The target is a YbaB/EbfC family nucleoid-associated protein from a Candidatus Dojkabacteria bacterium, possibly just one domain of it. The site is a largely helical surface toward its C-terminus, bordered by loops and a strand.

Target sequence: MGIMNVPKAMYKAQQAKKQMSKIQVAGTSGSVSILMNGLNEIVEIEIDEEGLTDSDTISRDEFEKILKKLKDQFKNAMSDAKEQLEKEMMNSANLDDIKEMLGL

The starting binder, a nanobody: EVQLLESGGGLVQPGGSLRLSCAASGRTDGILWMAWFRQAPGKERELVSEIDRDGTIKYADSVKGRFTISRDNSKNTLYLQMNSLKPEDTAVYYCNALTYSDLGFQLYWGQGTLVTVSS

A model of the two together, with the target as the first chain:
């Protein structure tokens, strides 16, 4: 990676990052879904509120239980998303894109 | 984290052979790609040979037909068999691994092993 090719190398690295960001996986647990991409970034978090409660009102005790449940589901969904992403990257990632992204 | 330890360098006469080893330890199940690089005195580091997770192998033109890369996945060890060595092969040879984990992509380098080809 020579100095004379820095602008071209930066352009190729940026395009390689764009391709890696198109690789996306979802992790889920209960009401929580987390979408992650090949750059190990969280793209979206979805929470199915109806799966937590379908009542118009809830007590403070019920609210606290829902929050605890949601925290556990988020942790589990993150773990699932990371596992799915590792599998996808190990099996499907384009090594030429990765090399260009890292300047190799 | 991955640690890479090279061995097998030394002094050899032209036409001789050496076998380099690179033992990988730590979190090695995320390794996507391993490679040998070398850096000769006064020159930039250059790729010598690489092997990816699927077993696809590539060589620099200057070493094709003389060097053979291989990997023993059960031992997490990368090898470079160097035959018909020439004085221009004199360099520090480095092992390199590309990994993916929950920390993203990471590159790891060994400390290097010196190969000197001289009569």
């Amino acid at each position: 990676m020579g100095i004379m090719n820095v602008p071209k190398a930066m352009y190729k690295a940026q395009q390689a990052k764009k391709q890696m960001s198109k690789i996306q996986v979802a992790g889920t647990s209960g009401s929580v879904s987390i979408l992650m991409n090949g750059l190990n970034e969280i793209v979206e978090i979805e929470i199915d509120e109806e799966g937590l409660t379908d009542s118009d009102t809830i007590s403070r005790d019920e609210f606290e239980k829902i929050l605890k449940k949601l925290k556990d589901q988020f942790k589990n969904a993150m773990s699932d998303a990371k596992e799915q992403l590792e599998k996808e990257m190990m099996n499907s990632a384009n090594l030429d894109d990765i090399k260009e992204m890292l300047g190799l | 984290e991955v640690q890479l330890l090279e061995s097998g360098g030394g002094l050899v006469q032209p036409g001789g052979s050496l076998r380099l080893s690179c033992a990988a330890s730590g979190r090695t199940d995320g390794i996507l790609w391993m490679a040998w690089f070398r850096q000769a005195p006064g020159k930039e580091r250059e790729l010598v040979s690489e092997i990816d997770r699927d077993g696809t192998i590539k060589y620099a033109d200057s070493v094709k037909g003389r060097f053979t890369i291989s990997r023993d996945n059960s031992k997490n060890t990368l090898y470079l068999q160097m035959n018909s060595l020439k004085p221009e092969d004199t360099a520090v040879y480095y092992c390199n691994a590309l990994t993916y984990s929950d920390l993203g992509f990471q590159l790891y380098w060994g400390q290097g092993t010196l190969v000197t080809v001289s009569s």

Every structure and outcome here is a model's prediction, plausible but untested by experiment. Residues are numbered sequentially along each chain, without an antibody numbering scheme. Each step swaps binder residues in the best design so far, the reference. The first reference is the starting nanobody, which the model cannot dock with confidence.

## Step 1: CDR1 and CDR3

Does W33→Y + Y100→W + D102→N strengthen or weaken the complex? Neither, the model predicts. The nanobody still finds no convincing placement, so there are no contacts to compare, and the reference stays.

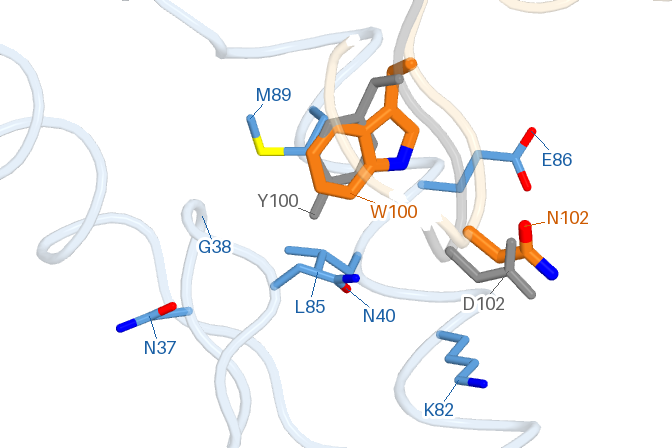
Y100→W and D102→N near target N40, K82 and E86, with old side chains gray, new ones orange and target residues blue. Here and below, any dashes link polar atoms that lie close in one sampled model; the text counts only contacts that most of the models share.

## Step 2: Position 98

Does L98→I leave binding unchanged? No, predicted binding goes up, and the swap is kept. The nanobody now docks, with its CDR3 isoleucine against the target's I98, L102 and L104. Branching closer to the backbone may suit this greasy patch.

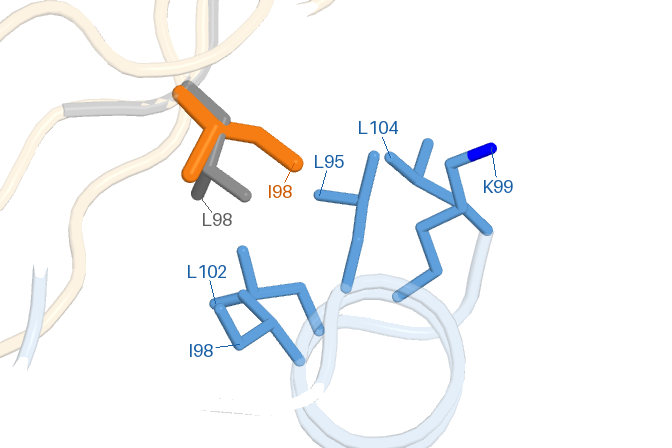
L98→I beside target I98, L102 and L104.

## Step 3: Position 100

What would you expect from Y100→S? Weaker binding is predicted, so the reference stays. The CDR3 tyrosine lies across target L85, E86 and M89, whereas serine meets only M90. Binder F105 also loses target L102. Serine is probably too small to cover this stretch of helix.

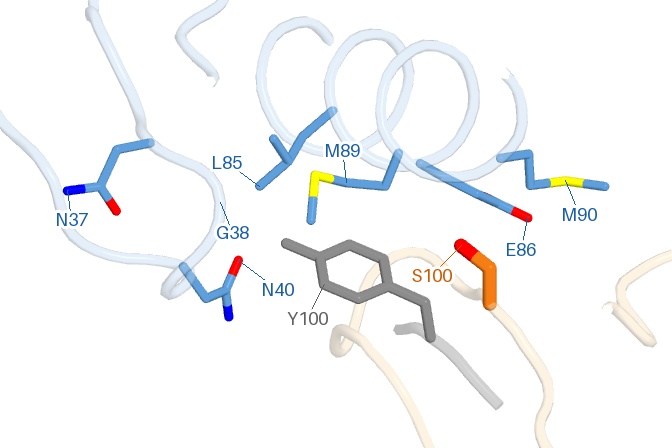
Y100→S near target L85, E86, M89 and M90.

## Step 4: Position 32

Is the L32→R variant expected to keep, gain or lose binding? It is predicted to gain a great deal, and becomes the reference. In CDR1, leucine simply rests against target M90. Arginine keeps that contact and hydrogen-bonds to the target backbone at M89, M90 and A93. Carbonyl oxygens exposed near a helix end are natural partners for its charged tip.

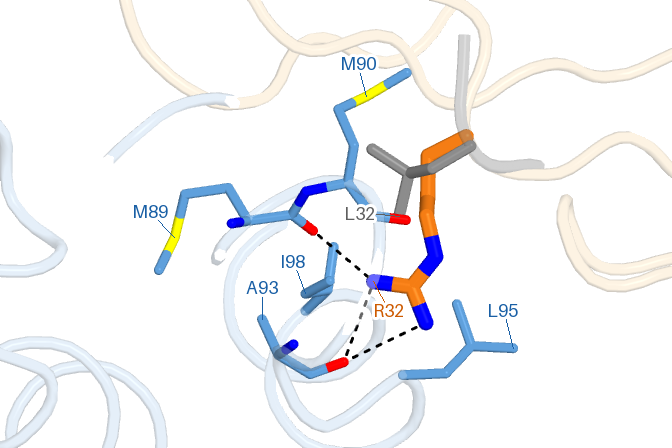
L32→R beside target M89, M90 and A93.

## Step 5: A ring at 32

Would R32→Y bind more weakly than the reference, or more strongly? Far more weakly, the model says. Tyrosine touches target M90, L95 and I98 and retains the bond to A93, but the backbone bonds to M89 and M90 go. Extra packing apparently cannot replace them, even with binder F105 reaching target A93.

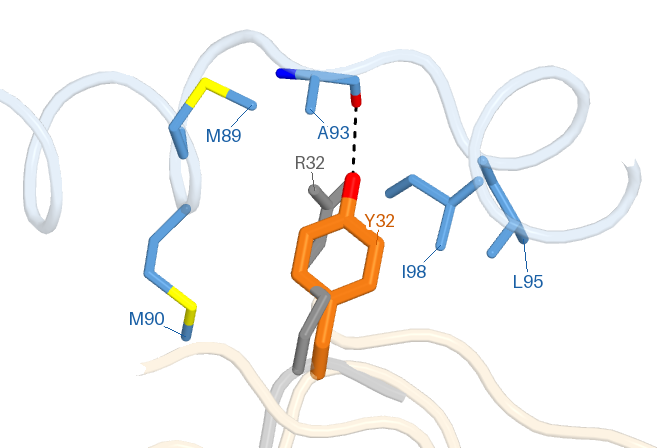
R32→Y among target M89, M90, A93, L95 and I98.

## Step 6: CDR2 and CDR3

Does D52→Y + R53→M + D102→S strengthen or weaken the complex? It weakens the modelled complex sharply, leaving no reliable docking. In the reference, binder D52 sits against target L95 and R53 against M90, while binder D102 only grazes target N40 and K82. No one swap can be singled out.

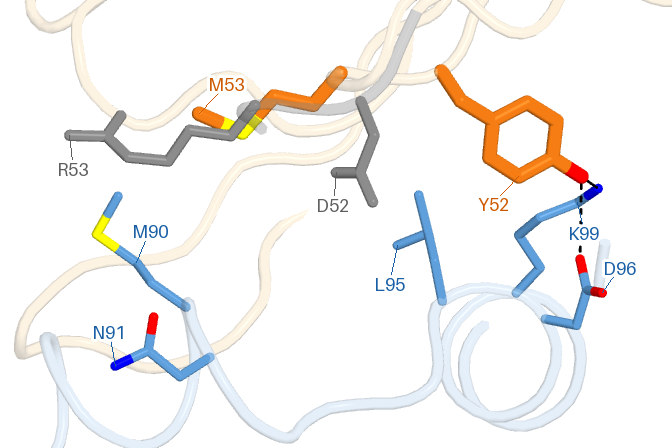
D52→Y and R53→M near target M90, N91 and L95.

## Step 7: Along CDR3

Does Y100→G + L103→E + G104→N leave binding unchanged? No, predicted binding falls steeply, and the model can no longer place the nanobody. Binder Y100 in the reference hydrogen-bonds to target N40 and covers E86 and M89, while binder L103 and G104 merely brush N40. The tyrosine has the most to lose, but this step cannot separate the swaps.

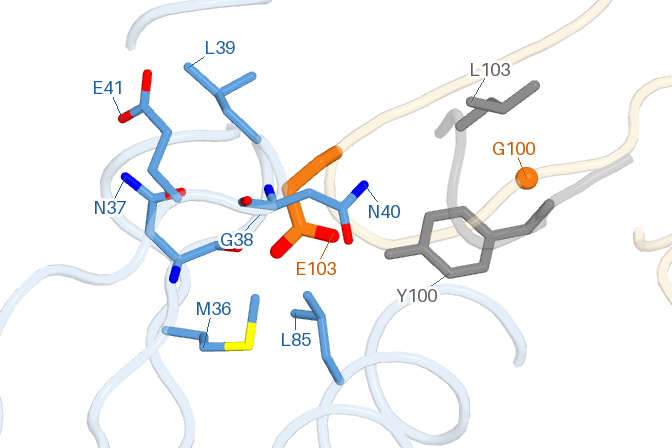
Y100→G and L103→E, overlaid on the reference pose, near target M36, N40 and L85.

## Step 8: Glycine at 100

What should Y100→G do on its own? The model expects much weaker binding, so this swap alone is enough for a large loss. Glycine gives up the bond to target N40 and the packing on E86 and M89, only skimming E86 and M90. New contacts, binder R53 with target N91 and binder D102 with target K82, do not compensate.

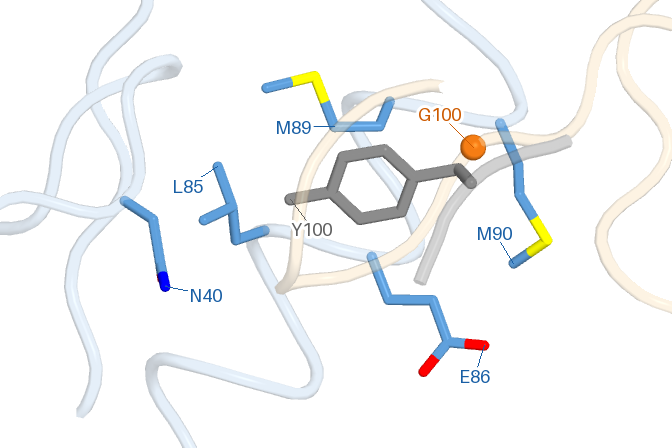
Y100→G near target N40, E86, M89 and M90.

## Step 9: Lysine at 32

Is R32→K likely to keep, gain or lose binding? The prediction is a loss. Lysine keeps the charge, the packing on target M90 and the bond to its backbone, but lets go of M89 and A93. Arginine's broad, forked tip probably bridges carbonyls that a lone amine cannot.

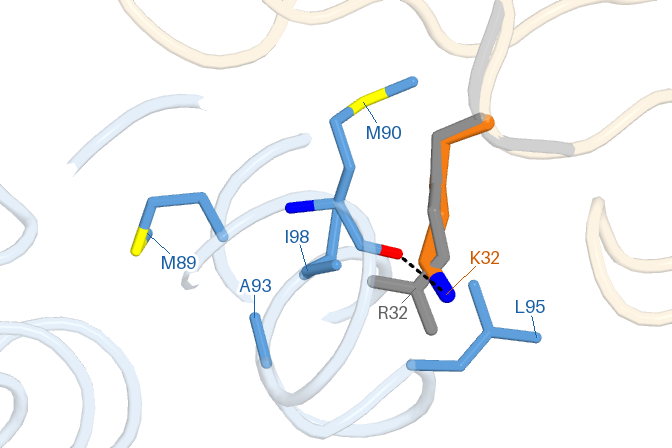
R32→K beside target M89, M90 and A93.

## Step 10: Position 53

Would R53→P bind more weakly or more strongly? Much more weakly, by prediction. Proline still touches target M90, but binder R32 trades its bonds to the M89 and A93 backbone for a salt bridge with target E86. Binder I98 also leaves target I98, while binder F37 meets target L104. The rigid proline may reshape CDR2 and shift the whole interface.

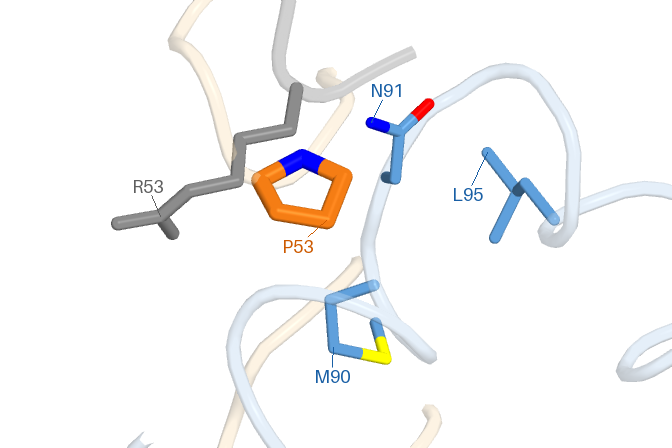
R53→P near target M90, N91 and L95.

## Step 11: Position 106

Does Q106→N strengthen or weaken the complex? Neither, in the model, and the reference stays. Both amides only brush target L102, so shortening this CDR3 side chain seems to matter little.

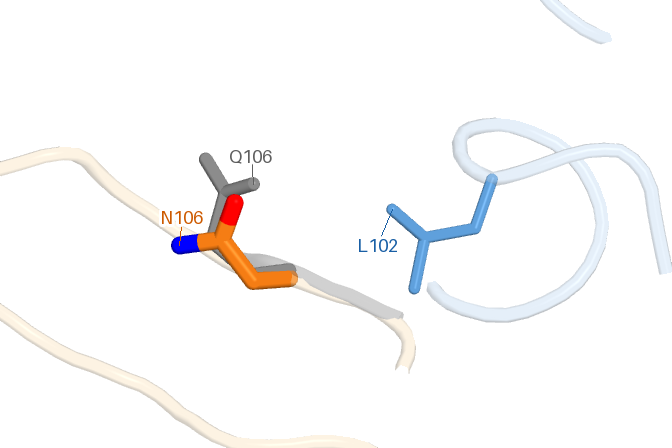
Q106→N near target L102.

## Step 12: A charge at 100

Does Y100→K leave binding unchanged? No, predicted binding drops heavily, and the docking becomes uncertain. Target E86 might seem a partner for lysine, but a flexible charged chain is probably a poor substitute for a ring that covers E86 and M89 and bonds to N40.

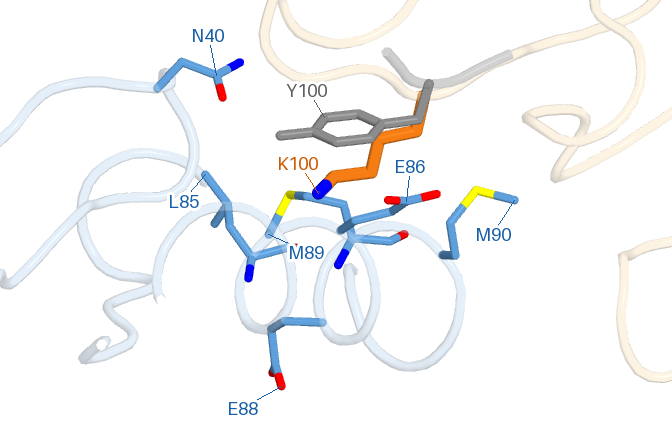
Y100→K, overlaid on the reference pose, near target N40, E86 and M89.

## Step 13: Positions 30, 96 and 104

What would you expect from G30→K + N96→V + G104→K? Stronger binding is predicted, and all three swaps carry forward. Where CDR1's G30 grazed target M90, lysine forms a salt bridge with E86. Binder V96 and K104 make no lasting contact, losing faint ones with target L104 and N40 respectively.

Target N40 now hydrogen-bonds to the backbone of binder L103 instead of to Y100. Binder Y100 gains target M90, and binder I98 loses target L104. The salt bridge is a plausible cause of the gain, but no variant isolates it.

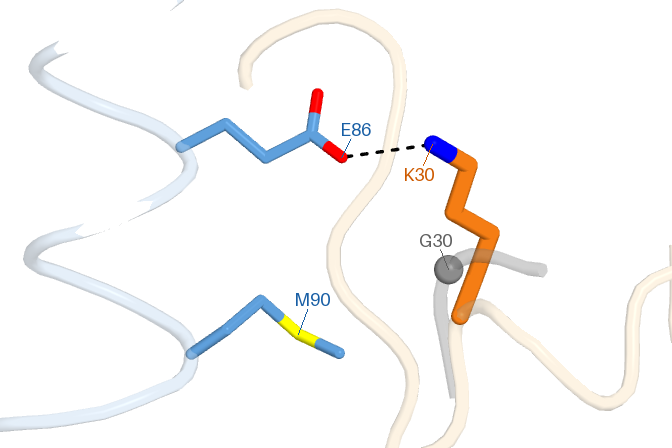
G30→K near target E86 and M90.

## Step 14: Position 32 again

On this new reference, is R32→Y expected to keep, gain or lose binding? It is predicted to lose a lot. Tyrosine again lies against target M90, L95 and I98, now without any of arginine's backbone bonds. Binder L103 picks up target L85 and E86, while binder D52 loses L95. Once more, packing seems a poor trade for those bonds.

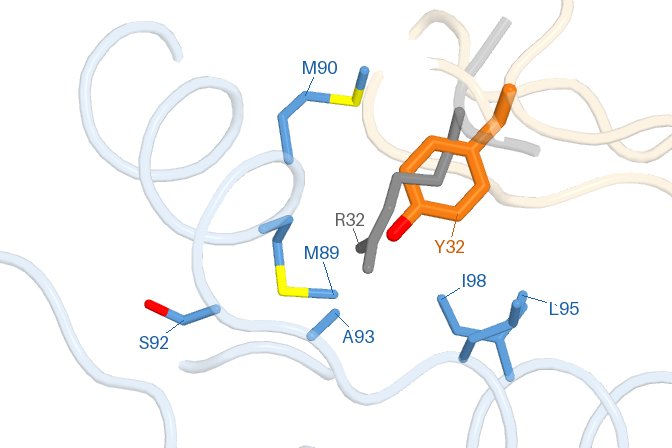
R32→Y among target M89, M90, A93, L95 and I98.

## Step 15: Positions 30, 100 and 103

Would K30→S + Y100→I + L103→I bind more weakly or more strongly? More weakly, the model suggests. Serine loses the salt bridge to target E86, and binder I100 holds M89 and M90 but not E86. Binder I103 adds packing on target L85 and M89, and its backbone bond moves from N40 to E86. Binder D102 and F105 gain contacts too, so the lost side-chain hold on E86 may outweigh these additions.

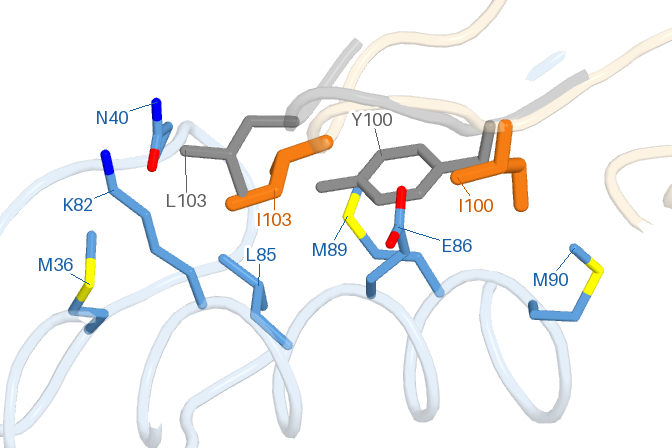
L103→I and Y100→I near target N40, L85, E86 and M89.

## Step 16: Position 30

Does K30→R strengthen or weaken the complex? Predicted binding is about the same, so lysine stays. Arginine makes the same salt bridge with target E86, suggesting that either long, positive side chain will serve.

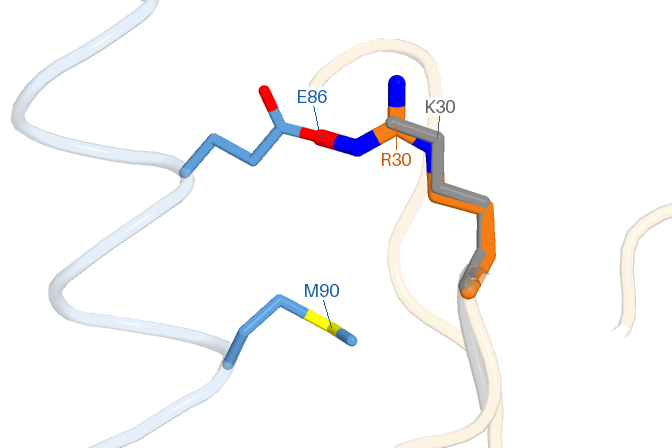
K30→R near target E86 and M90.

## Step 17: Position 31

Does I31→L leave binding unchanged? Yes, essentially, according to the model, and the reference stays. Either CDR1 side chain scarcely reaches target M90, so its branching probably matters little.

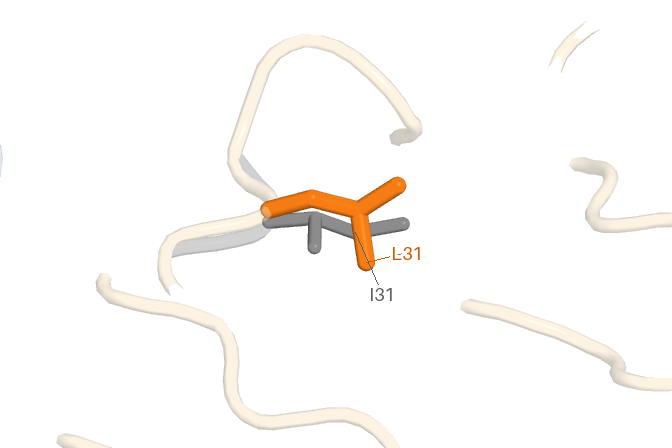
I31→L, with no target residue close enough to draw.

## Step 18: Positions 29, 100 and 105

What should D29→E + Y100→V + F105→V do? Weaken binding, the model predicts, so the set is dropped. Binder position 29 only skims target M90 either way. Binder V100 loses target E86, and V105 keeps target L102 but loses M89 and I98. Despite added packing from binder R32, I98 and L103, the valines probably cover too little surface, though their effects cannot be separated.

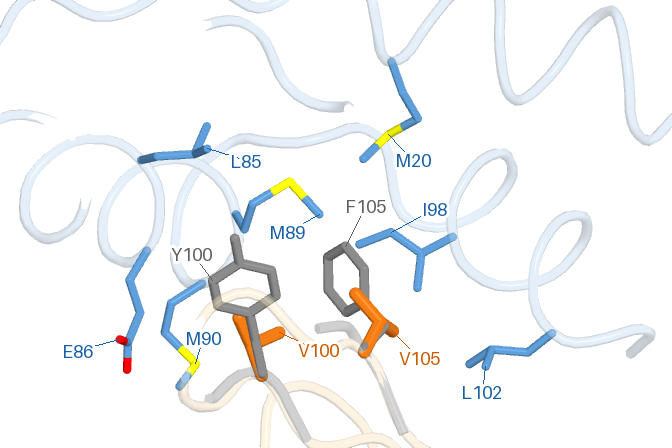
Y100→V and F105→V near target E86, M89, I98 and L102.

## What this target wants

The best design comes from step 13 and carries G30→K + L32→R + N96→V + L98→I + G104→K. It docks confidently and is predicted to bind far better than the start.

Final sequence: EVQLLESGGGLVQPGGSLRLSCAASGRTDKIRWMAWFRQAPGKERELVSEIDRDGTIKYADSVKGRFTISRDNSKNTLYLQMNSLKPEDTAVYYCVAITYSDLKFQLYWGQGTLVTVSS

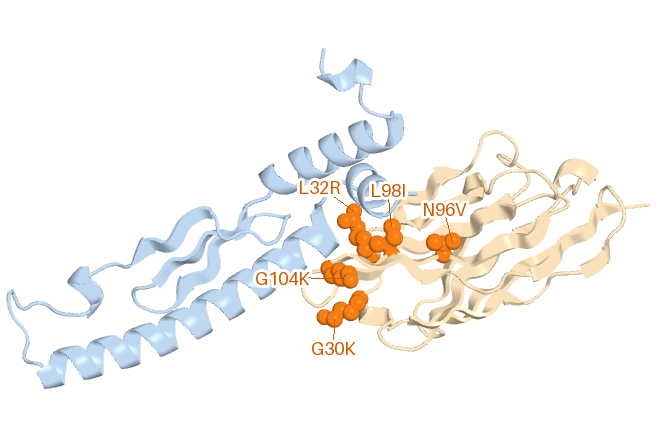
The final complex, with the target pale blue, the binder pale orange and side chains that differ from the start as orange spheres.

The predictions favor arginine at binder position 32, bonding to the target backbone at M89 and A93, and tyrosine at 100, covering target E86, M89 and M90. Lysine or arginine at binder position 30 pairs with target E86.

The target's hydrophobic patch favors isoleucine at binder position 98, against target I98 and L102. Binder W33, F105 and L107 extend that packing across target M89, L95 and L104, though none is tested alone. Binder E50 pairs with target K99, binder D52 and R53 rest on target L95 and M90, and binder L103's backbone bonds to target N40.

Conservative swaps at binder positions 31 and 106 look neutral. The predictions argue against leucine, lysine or tyrosine at 32, small or positively charged residues at 100, and proline at 53.